# Minibinder design against a SpoIIAA-like protein

This site asks a binder to do two kinds of chemistry at once: cover exposed aromatic and aliphatic side chains, and accommodate the charges, amides and loop backbone that lie between them. The target is a SpoIIAA-like protein from Cytophagales, and the binder is a helical minibinder of 66 residues.

Target sequence: MKKEFKRPNGKEIYVTITFEKANDLVYVDWNGFLTVDQVKAGSEELLKIIKEVKCNKVLVDNRKVSGPWQAANEWYQTDWNPRAAKEGLSDMAVIMSDNIFTQLSLQGFTKATKGAYTVAIFNSEPDARKWLKEQVAVAK

Starting binder: MSEELREEIKRVFTEYGLPKPDKFIDKHADNIDESFDSASEFFGYTRADFAEELAELIKDTYDELI

Predicted starting complex, target first:
């Protein structure tokens, strides 16, 4: 399953979400500058897919993200993260951006997510995928 | 970085009480330009719009950035 979501102008894809059945993970590929509204919309679509495929592992790719999204972190902490944890999300690996503003937003996200599910940050896709493969889901 | 973008960032740094705007800009010029180019291309952000967004984000993390 692969889903592409377009910016409000209907032209550019800002996030692609793929269920990698063979790897038992959901891959999320964010693109470009992201408004808070786009972060929320894309995250809601991610949650729908997590619920549909019942996958506990997410790989987030921030390498193509350029700009801040720190303003979304309170929403993640108070709204999205509790719902995602309830749906069974246990482990998220994030491949970080070279953009400092995106890196600081991710740092804030990690703090906002503490206690909801496990988040780990990587500077390479192979390391992120290896880490996810090694995680053992806790039966609930 | 354009002179216009530098001036807009300096204006909002003053408004938000953030010191040393030229030091910040010089240190992070490539990241600022990358972020502005994307915001302008995909959302039509003006330099003023982007400077406001940037200042709002960084006010809580400014000490890590300078």
């Amino acid at each position: 399953m692969k889903k592409e979501f377009k910016r409000p102008n209907g032209k550019e894809i800002y996030v692609t979400i793929t269920f990698e059945k063979a790897n038992d993970l959901v891959y999320v590929d964010w693109n470009g500058f992201l408004t808070v509204d786009q972060v929320k919309a894309g995250s809601e679509e991610l949650l729908k897919i997590i619920k549909e495929v019942k996958c506990n592992k997410v790989l987030v790719d921030n390498r193509k993200v350029s700009g801040p999204w720190q303003a979304a972190n309170e929403w993640y902490q108070t709204d999205w993260n509790p719902r995602a944890a309830k749906e069974g999300l246990s482990d998220m690996a994030v491949i970080m951006s070279d953009n400092i503003f995106t890196q600081l937003s991710l740092q804030g996200f990690t703090k906002a997510t503490k206690g909801a599910y496990t988040v780990a940050i990587f500077n390479s896709e192979p390391d992120a995928r290896k880490w996810l493969k090694e995680q053992v889901a806790v039966a609930k | 970085m354009s002179e216009e973008l530098r001036e807009e960032i300096k204006r909002v740094f003053t408004e938000y009480g953030l010191p040393k705007p030229d030091k910040f800009i010089d240190k992070h010029a490539d990241n600022i330009d990358e972020s502005f180019d994307s915001a302008s291309e995909f959302f039509g952000y003006t330099r003023a719009d982007f400077a406001e967004e940037l200042a709002e984000l960084i006010k809580d993390t400014y000490d890590e950035l300078i």

All structures and binding outcomes here are computational estimates, and none has been measured.

At the start, binder helix 2 runs from target I100 and F101 past S66 to F33 and R7, while helix 3 lies against target P68, Q70, F101 and L104. Each candidate carries one or more binder mutations and is compared with the parent, the best design up to that point.

## The end of helix 2 and the R7/F33 patch

In silico, S40->R + F42->E + F43->N improves affinity over the parent. Binder F42 lies against target R7 and E12, whereas E42 forms a salt bridge with R7 and a hydrogen bond to the backbone of target F33. N43 replaces a broadly packed ring with hydrogen bonds to that backbone and to target Q38. Position 40 makes no lasting contact either way. Polar partners seem to suit this patch, although the credit cannot be divided among the mutations. All three carry forward.

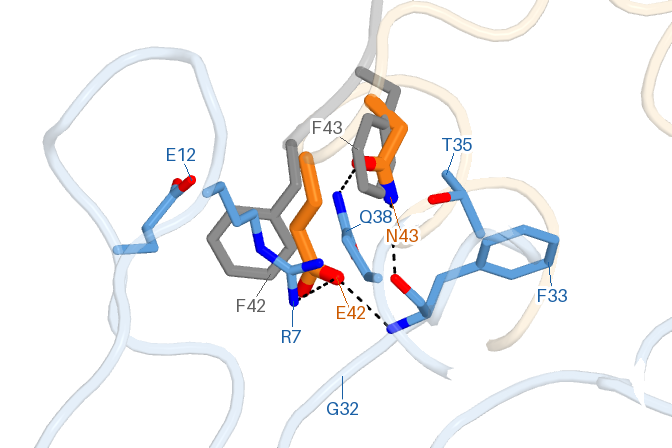
Binder F42->E and F43->N near target R7, F33, T35 and Q38, with old side chains in gray, new ones in orange and target residues in blue. Each close-up shows one of several predicted models, with close polar atoms joined by dashes; only those that persist from model to model count as bonds in the text.

E42->M is predicted to give a worse binder. Methionine still rests on target R7 and G32, but the salt bridge and the hydrogen bond to the F33 backbone disappear. This suggests that the carboxylate supplies something that packing alone cannot, and E42 stays.

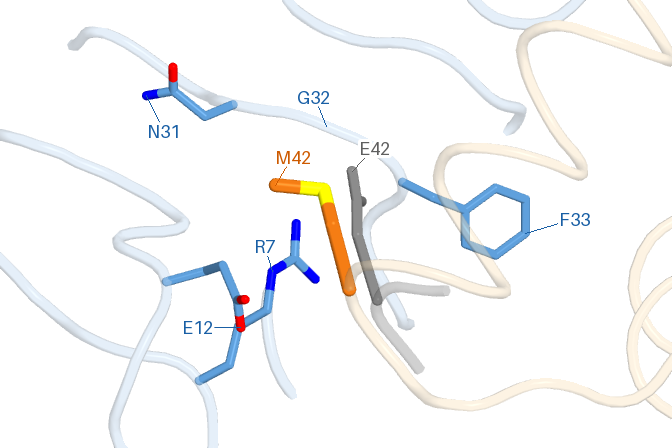
Binder E42->M beside target R7, E12, G32 and F33.

S38->G + E42->M + Y45->H is predicted to make binding much worse. Besides the loss of the salt bridge, G38 gives up the hydrogen bond to target S66, and H45, in the binder's loop, no longer covers target F33 and T35. Glycine may also loosen helix 2. The drop exceeds that of E42->M alone, so one or both added mutations probably hurt.

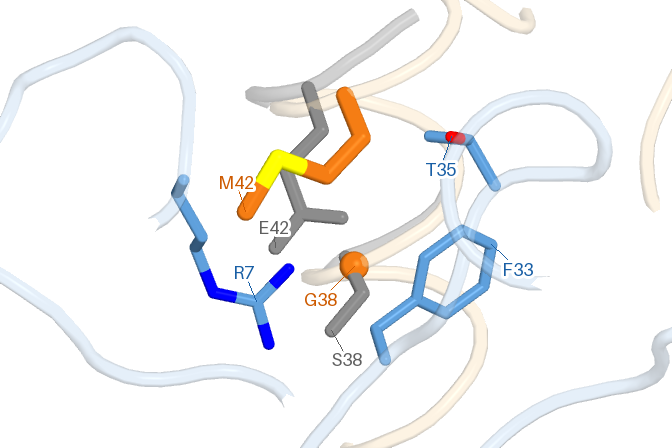
Binder E42->M and S38->G near target R7, F33 and T35, with the old binder laid onto the new pose.

## Helix 3 and the surface from F33 to A71

The E56->N mutant is expected to bind far more tightly than the parent. E56 has no stable contact, while N56 settles against target A71. Nearby, binder D60 gains a hydrogen bond to target Q70 and T61 meets target L104, although helix 2 loses hydrogen bonds around target N99 and I100. A neutral residue may let helix 3 sit closer than the charged glutamate allows. This candidate becomes the parent.

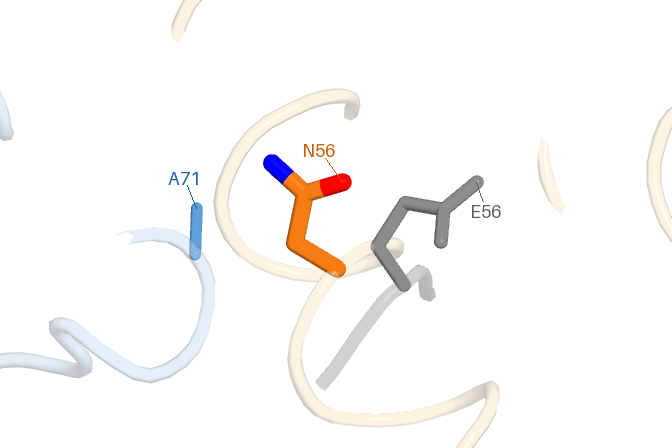
Binder E56->N next to target A71.

With D60->P in place, the binder is predicted to bind less well. The hydrogen bond to target Q70 goes, as do the contacts of N56 with target A71 and T61 with target L104. Proline has no backbone NH to donate within a helix, so distortion of helix 3 may add to the loss.

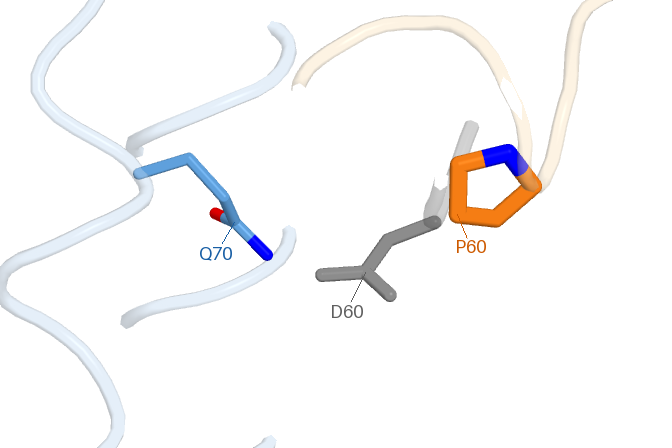
Binder D60->P next to target Q70.

For F50->Y, the computed verdict is neutral. Either ring sits against target F33 from helix 3, and the added hydroxyl finds no hydrogen-bond partner on the target. The aromatic contact seems to serve equally well in both forms, and the parent keeps F50.

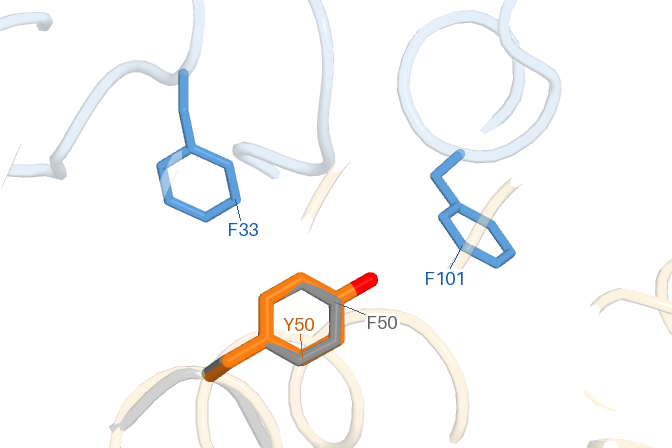
Binder F50->Y with target F33 and F101.

The modelled affinity of L57->M falls far below the parent's. Leucine spans target P68, Q70, F101 and L104. Methionine keeps only P68 of these and turns toward W69 and A71, while the target contacts of binder N56, D60 and T61 are lost. The branched shape of leucine may be what holds helix 3 in place.

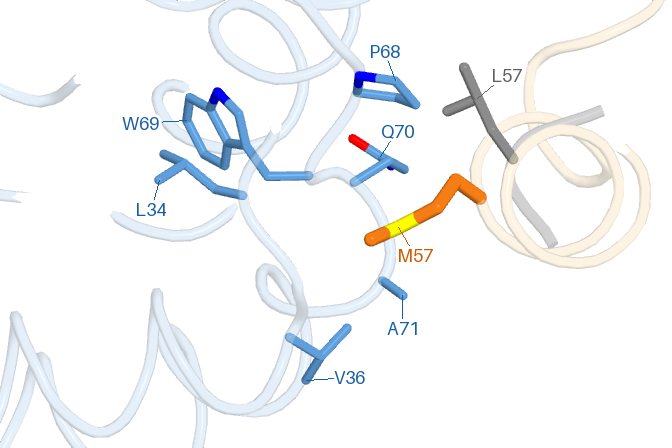
Binder L57->M near target P68, W69, Q70 and A71, with the old binder laid onto the new pose.

F24->L + E41->I + D60->V is computed to be a weaker binder. The shorter L24 no longer reaches target F101, I41 loses the glutamate's faint contact with target E12, and V60 touches target Q70 without hydrogen bonding to it. Any of these could contribute, as could the poorer helix propensity of the β-branched isoleucine and valine.

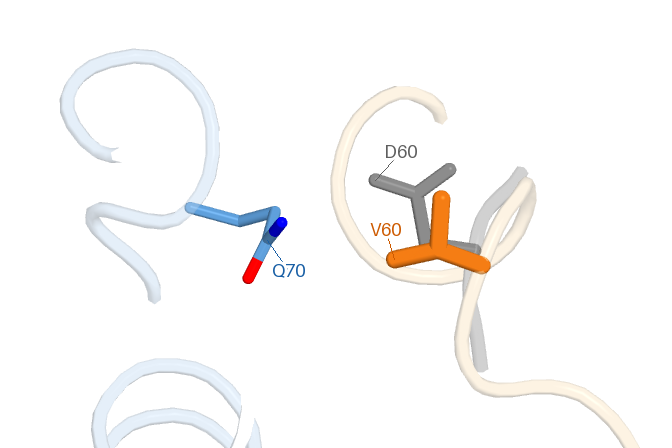
Binder D60->V next to target Q70.

L57->F is expected to weaken binding. The ring touches the same target residues as leucine, P68, Q70, F101 and L104, but binder N56 leaves target A71, and N43 and Y45 lose contacts with target R7 and T35. The extra bulk may shift the binder enough to disturb other parts of the interface.

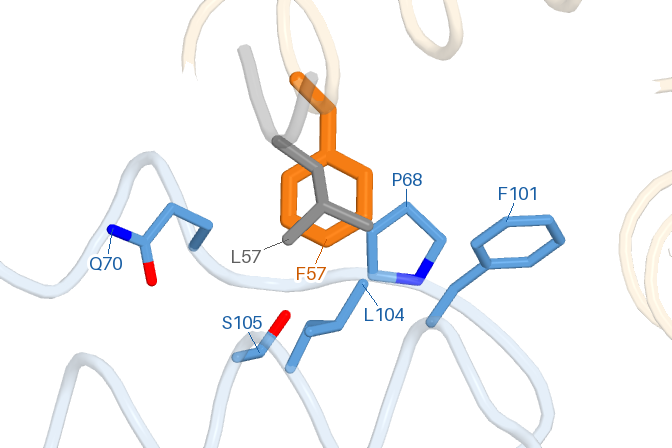
Binder L57->F among target P68, Q70, F101, L104 and S105.

## The flanks of both helices

N31->K + E42->F + N56->E is predicted to bind far less tightly than the parent. K31 only grazes target D98 and F101, where asparagine lies against I100 and F101. The other two mutations restore starting residues, removing the salt bridge to target R7 and the contact with target A71. The result fits the earlier findings at 42 and 56, but leaves the lysine's own effect unknown.

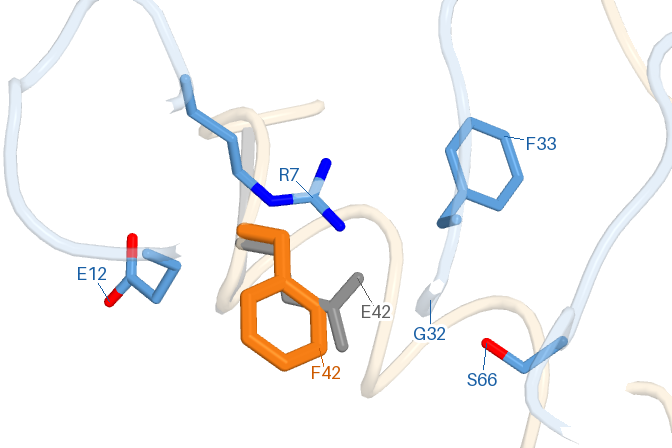
Binder E42->F near target R7, E12, G32 and F33.

With N56->W in place, the binder is expected to bind about the same. Tryptophan meets target A71 just as asparagine does, and no other contact changes. The benefit at 56 therefore seems to come from reaching A71 or shedding the negative charge, and does not appear to need an amide. N56 stays.

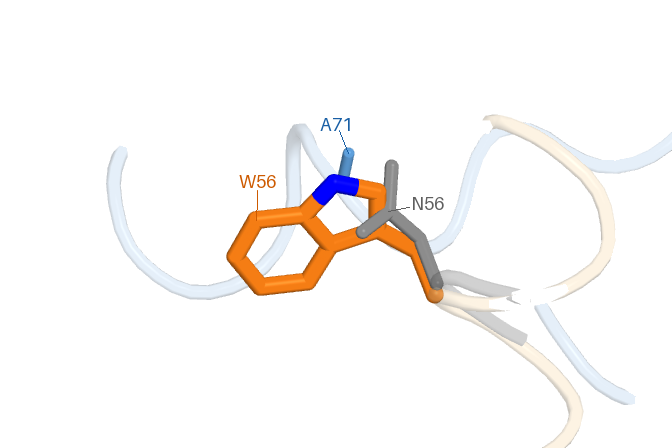
Binder N56->W next to target A71.

E41->V is computed to be strongly destabilizing for binding. The glutamate only brushes target E12 and valine has no lasting contact, so the local contacts do not explain the size of the drop. Elsewhere, binder N43, E53 and N56 lose contacts with target R7, F33 and A71, respectively. A β-branched residue may perturb helix 2, which would also fit the candidate containing I41.

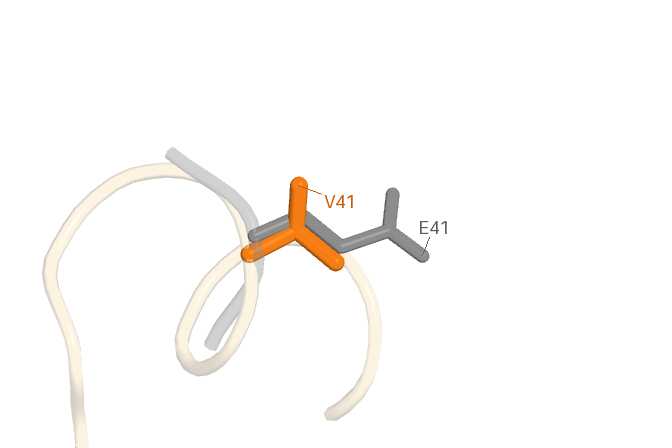
Binder E41->V, with no target residue near enough to be drawn.

In silico, Y45->L + L54->W + L57->T lowers affinity sharply. L45 keeps target F33 but loses T35, and the bulky W54 adds target P68 to its contact with F101. T57 leaves target F101 and L104 for W69 and A71, much as methionine does. That shared shift makes position 57 a suspect, though none of these mutations is tested alone.

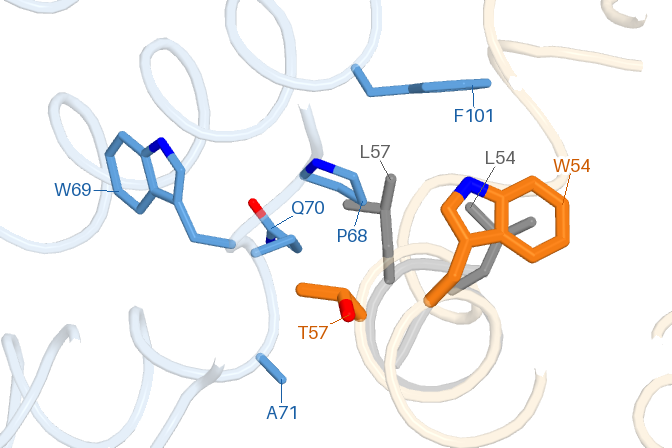
Binder L57->T and L54->W near target P68, Q70, A71 and F101, with the old binder laid onto the new pose.

## The F101 and F33 faces

N31->R + S35->T + N56->Y is modelled as a neutral change. R31 gives up target I100, but hydrogen bonds to the D98 backbone and lies along N99 and F101. T35 trades the serine's hydrogen bond to the target S66 backbone for packing against F33 and F101, while keeping its bond to N99. Y56 still meets target A71. Gains and losses may cancel, and the parent is unchanged.

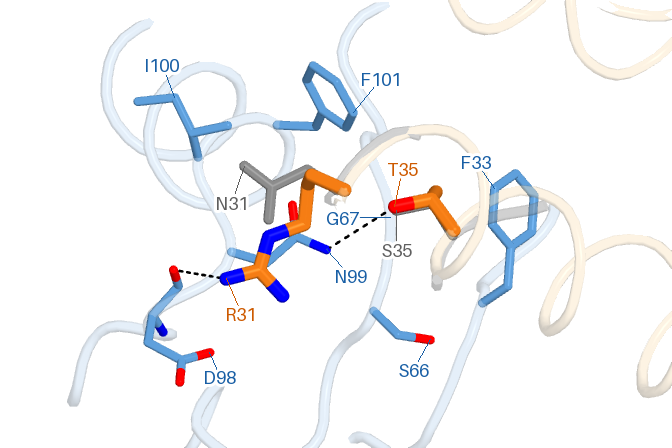
Binder S35->T and N31->R near target F33, S66, D98, N99 and F101.

H28->D + N31->R + D60->R is predicted to bind much worse. No reliable bound arrangement emerges, so the new contacts cannot be read. In the parent, H28 sits at the edge of target I100 and F101, and D60 hydrogen bonds to target Q70. Since R31 is tolerated in the previous combination, a charge beside the hydrophobic pair or the charge reversal at 60 is a likelier cause.

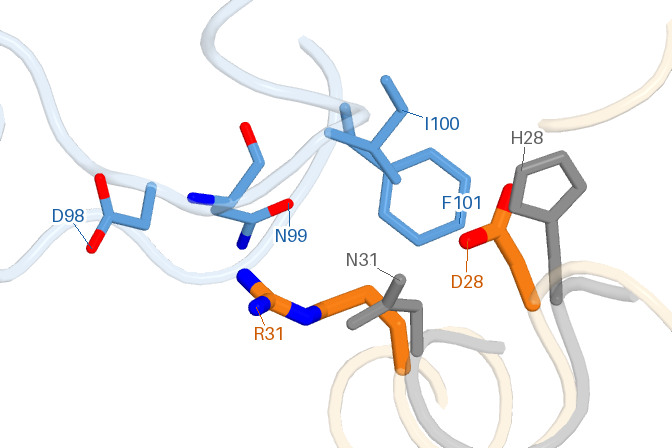
Binder N31->R and H28->D with target D98, N99, I100 and F101.

The E53->F mutant is expected to bind far more weakly than the parent. The ring keeps the glutamate's contact with target F33 and adds P68, but binder F50 loses F33, Y45 loses target T35, and N43 loses its hydrogen bond to target R7. Another aromatic ring here may crowd out the residues already covering this patch.

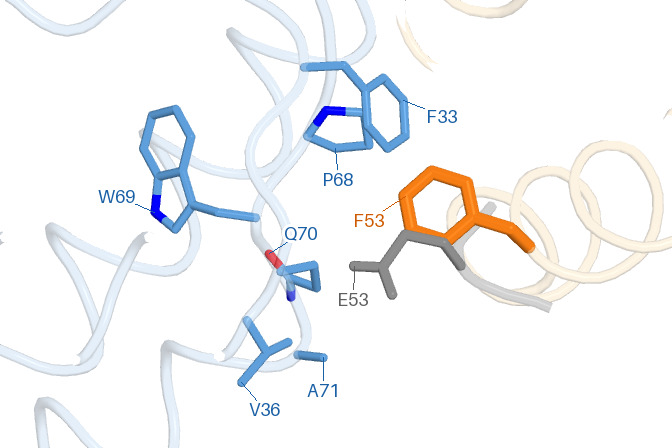
Binder E53->F near target F33, V36, P68 and Q70.

With N31->L in place, the binder is predicted to bind better. Asparagine touches target I100 and F101, while leucine lies against N99 and F101. Binder H28 also settles onto F101, although S35 loses its hydrogen bond to target N99. A nonpolar side chain that favors helices probably makes a better cover for the F101 ring than an amide does. L31 carries forward into the new parent.

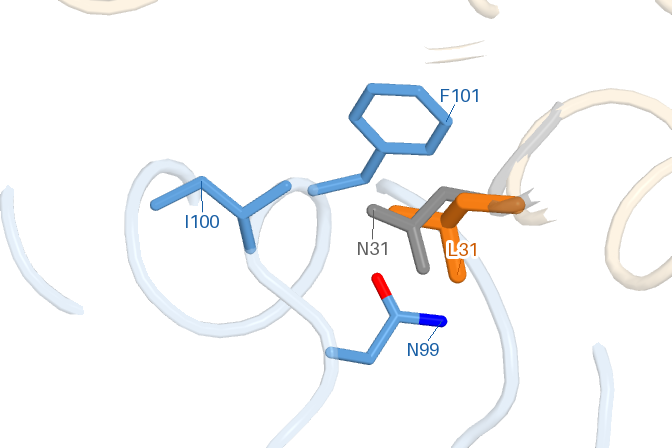
Binder N31->L beside target N99, I100 and F101.

For L57->F, now on the parent containing L31, the computed verdict is strongly destabilizing. Phenylalanine again retains all of leucine's target partners, yet binder H28 leaves target F101, N56 leaves A71, and D60 loses its hydrogen bond to Q70. On both parents, the larger side chain seems to pry other contacts apart. L57 stays.

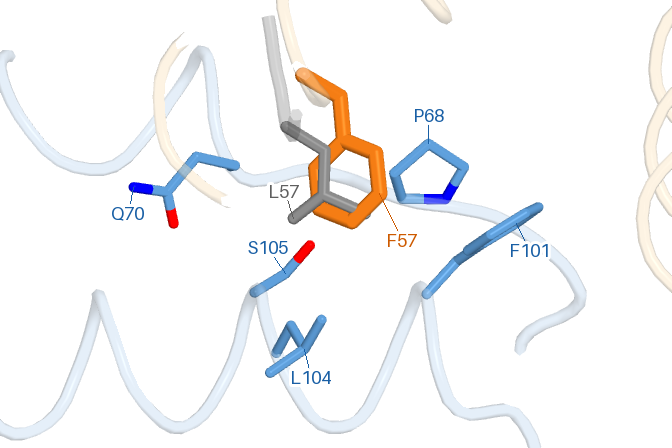
Binder L57->F among target P68, Q70, F101, L104 and S105.

## The interface as a whole

The best design overall is N31->L + S40->R + F42->E + F43->N + E56->N relative to the start. It is predicted to bind far better than the starting binder, and its modelled interface is a confident one.

Final binder: MSEELREEIKRVFTEYGLPKPDKFIDKHADLIDESFDSAREENGYTRADFAEELANLIKDTYDELI

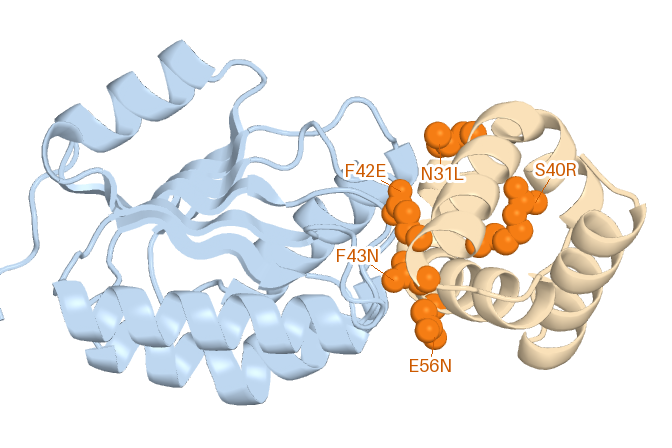
The final complex, with the target in pale blue, the binder in pale orange and the side chains that differ from the start as orange spheres.

The predictions favor a largely nonpolar cover over target F101 and L104. Binder F24, H28, L31, I32, L54, L57 and L65 surround F101, while T61 and E64 join L57 and L65 at L104. Position 57 is best as leucine among the residues tried, and leucine improves on asparagine at 31. Target F33 is covered by binder A39, Y45, F50 and E53, with tyrosine an acceptable alternative at 50.

Around these patches, the models favor specific polar partners: glutamate at 42 for target R7 and the F33 backbone, and aspartate at 60 for target Q70. N43 bonds to target Q38 and the F33 backbone, and S35 and S38 to target S66, though none of these is tested alone. Position 56 prefers an uncharged residue that reaches target A71, whether small or large.

The changes to avoid, by these predictions, are a hydrophobic residue at 42, glutamate at 56, phenylalanine at 53 or 57, methionine at 57, proline at 60 and valine at 41. Added bulk deserves particular caution, because a side chain can keep all its own contacts while costing its neighbors theirs.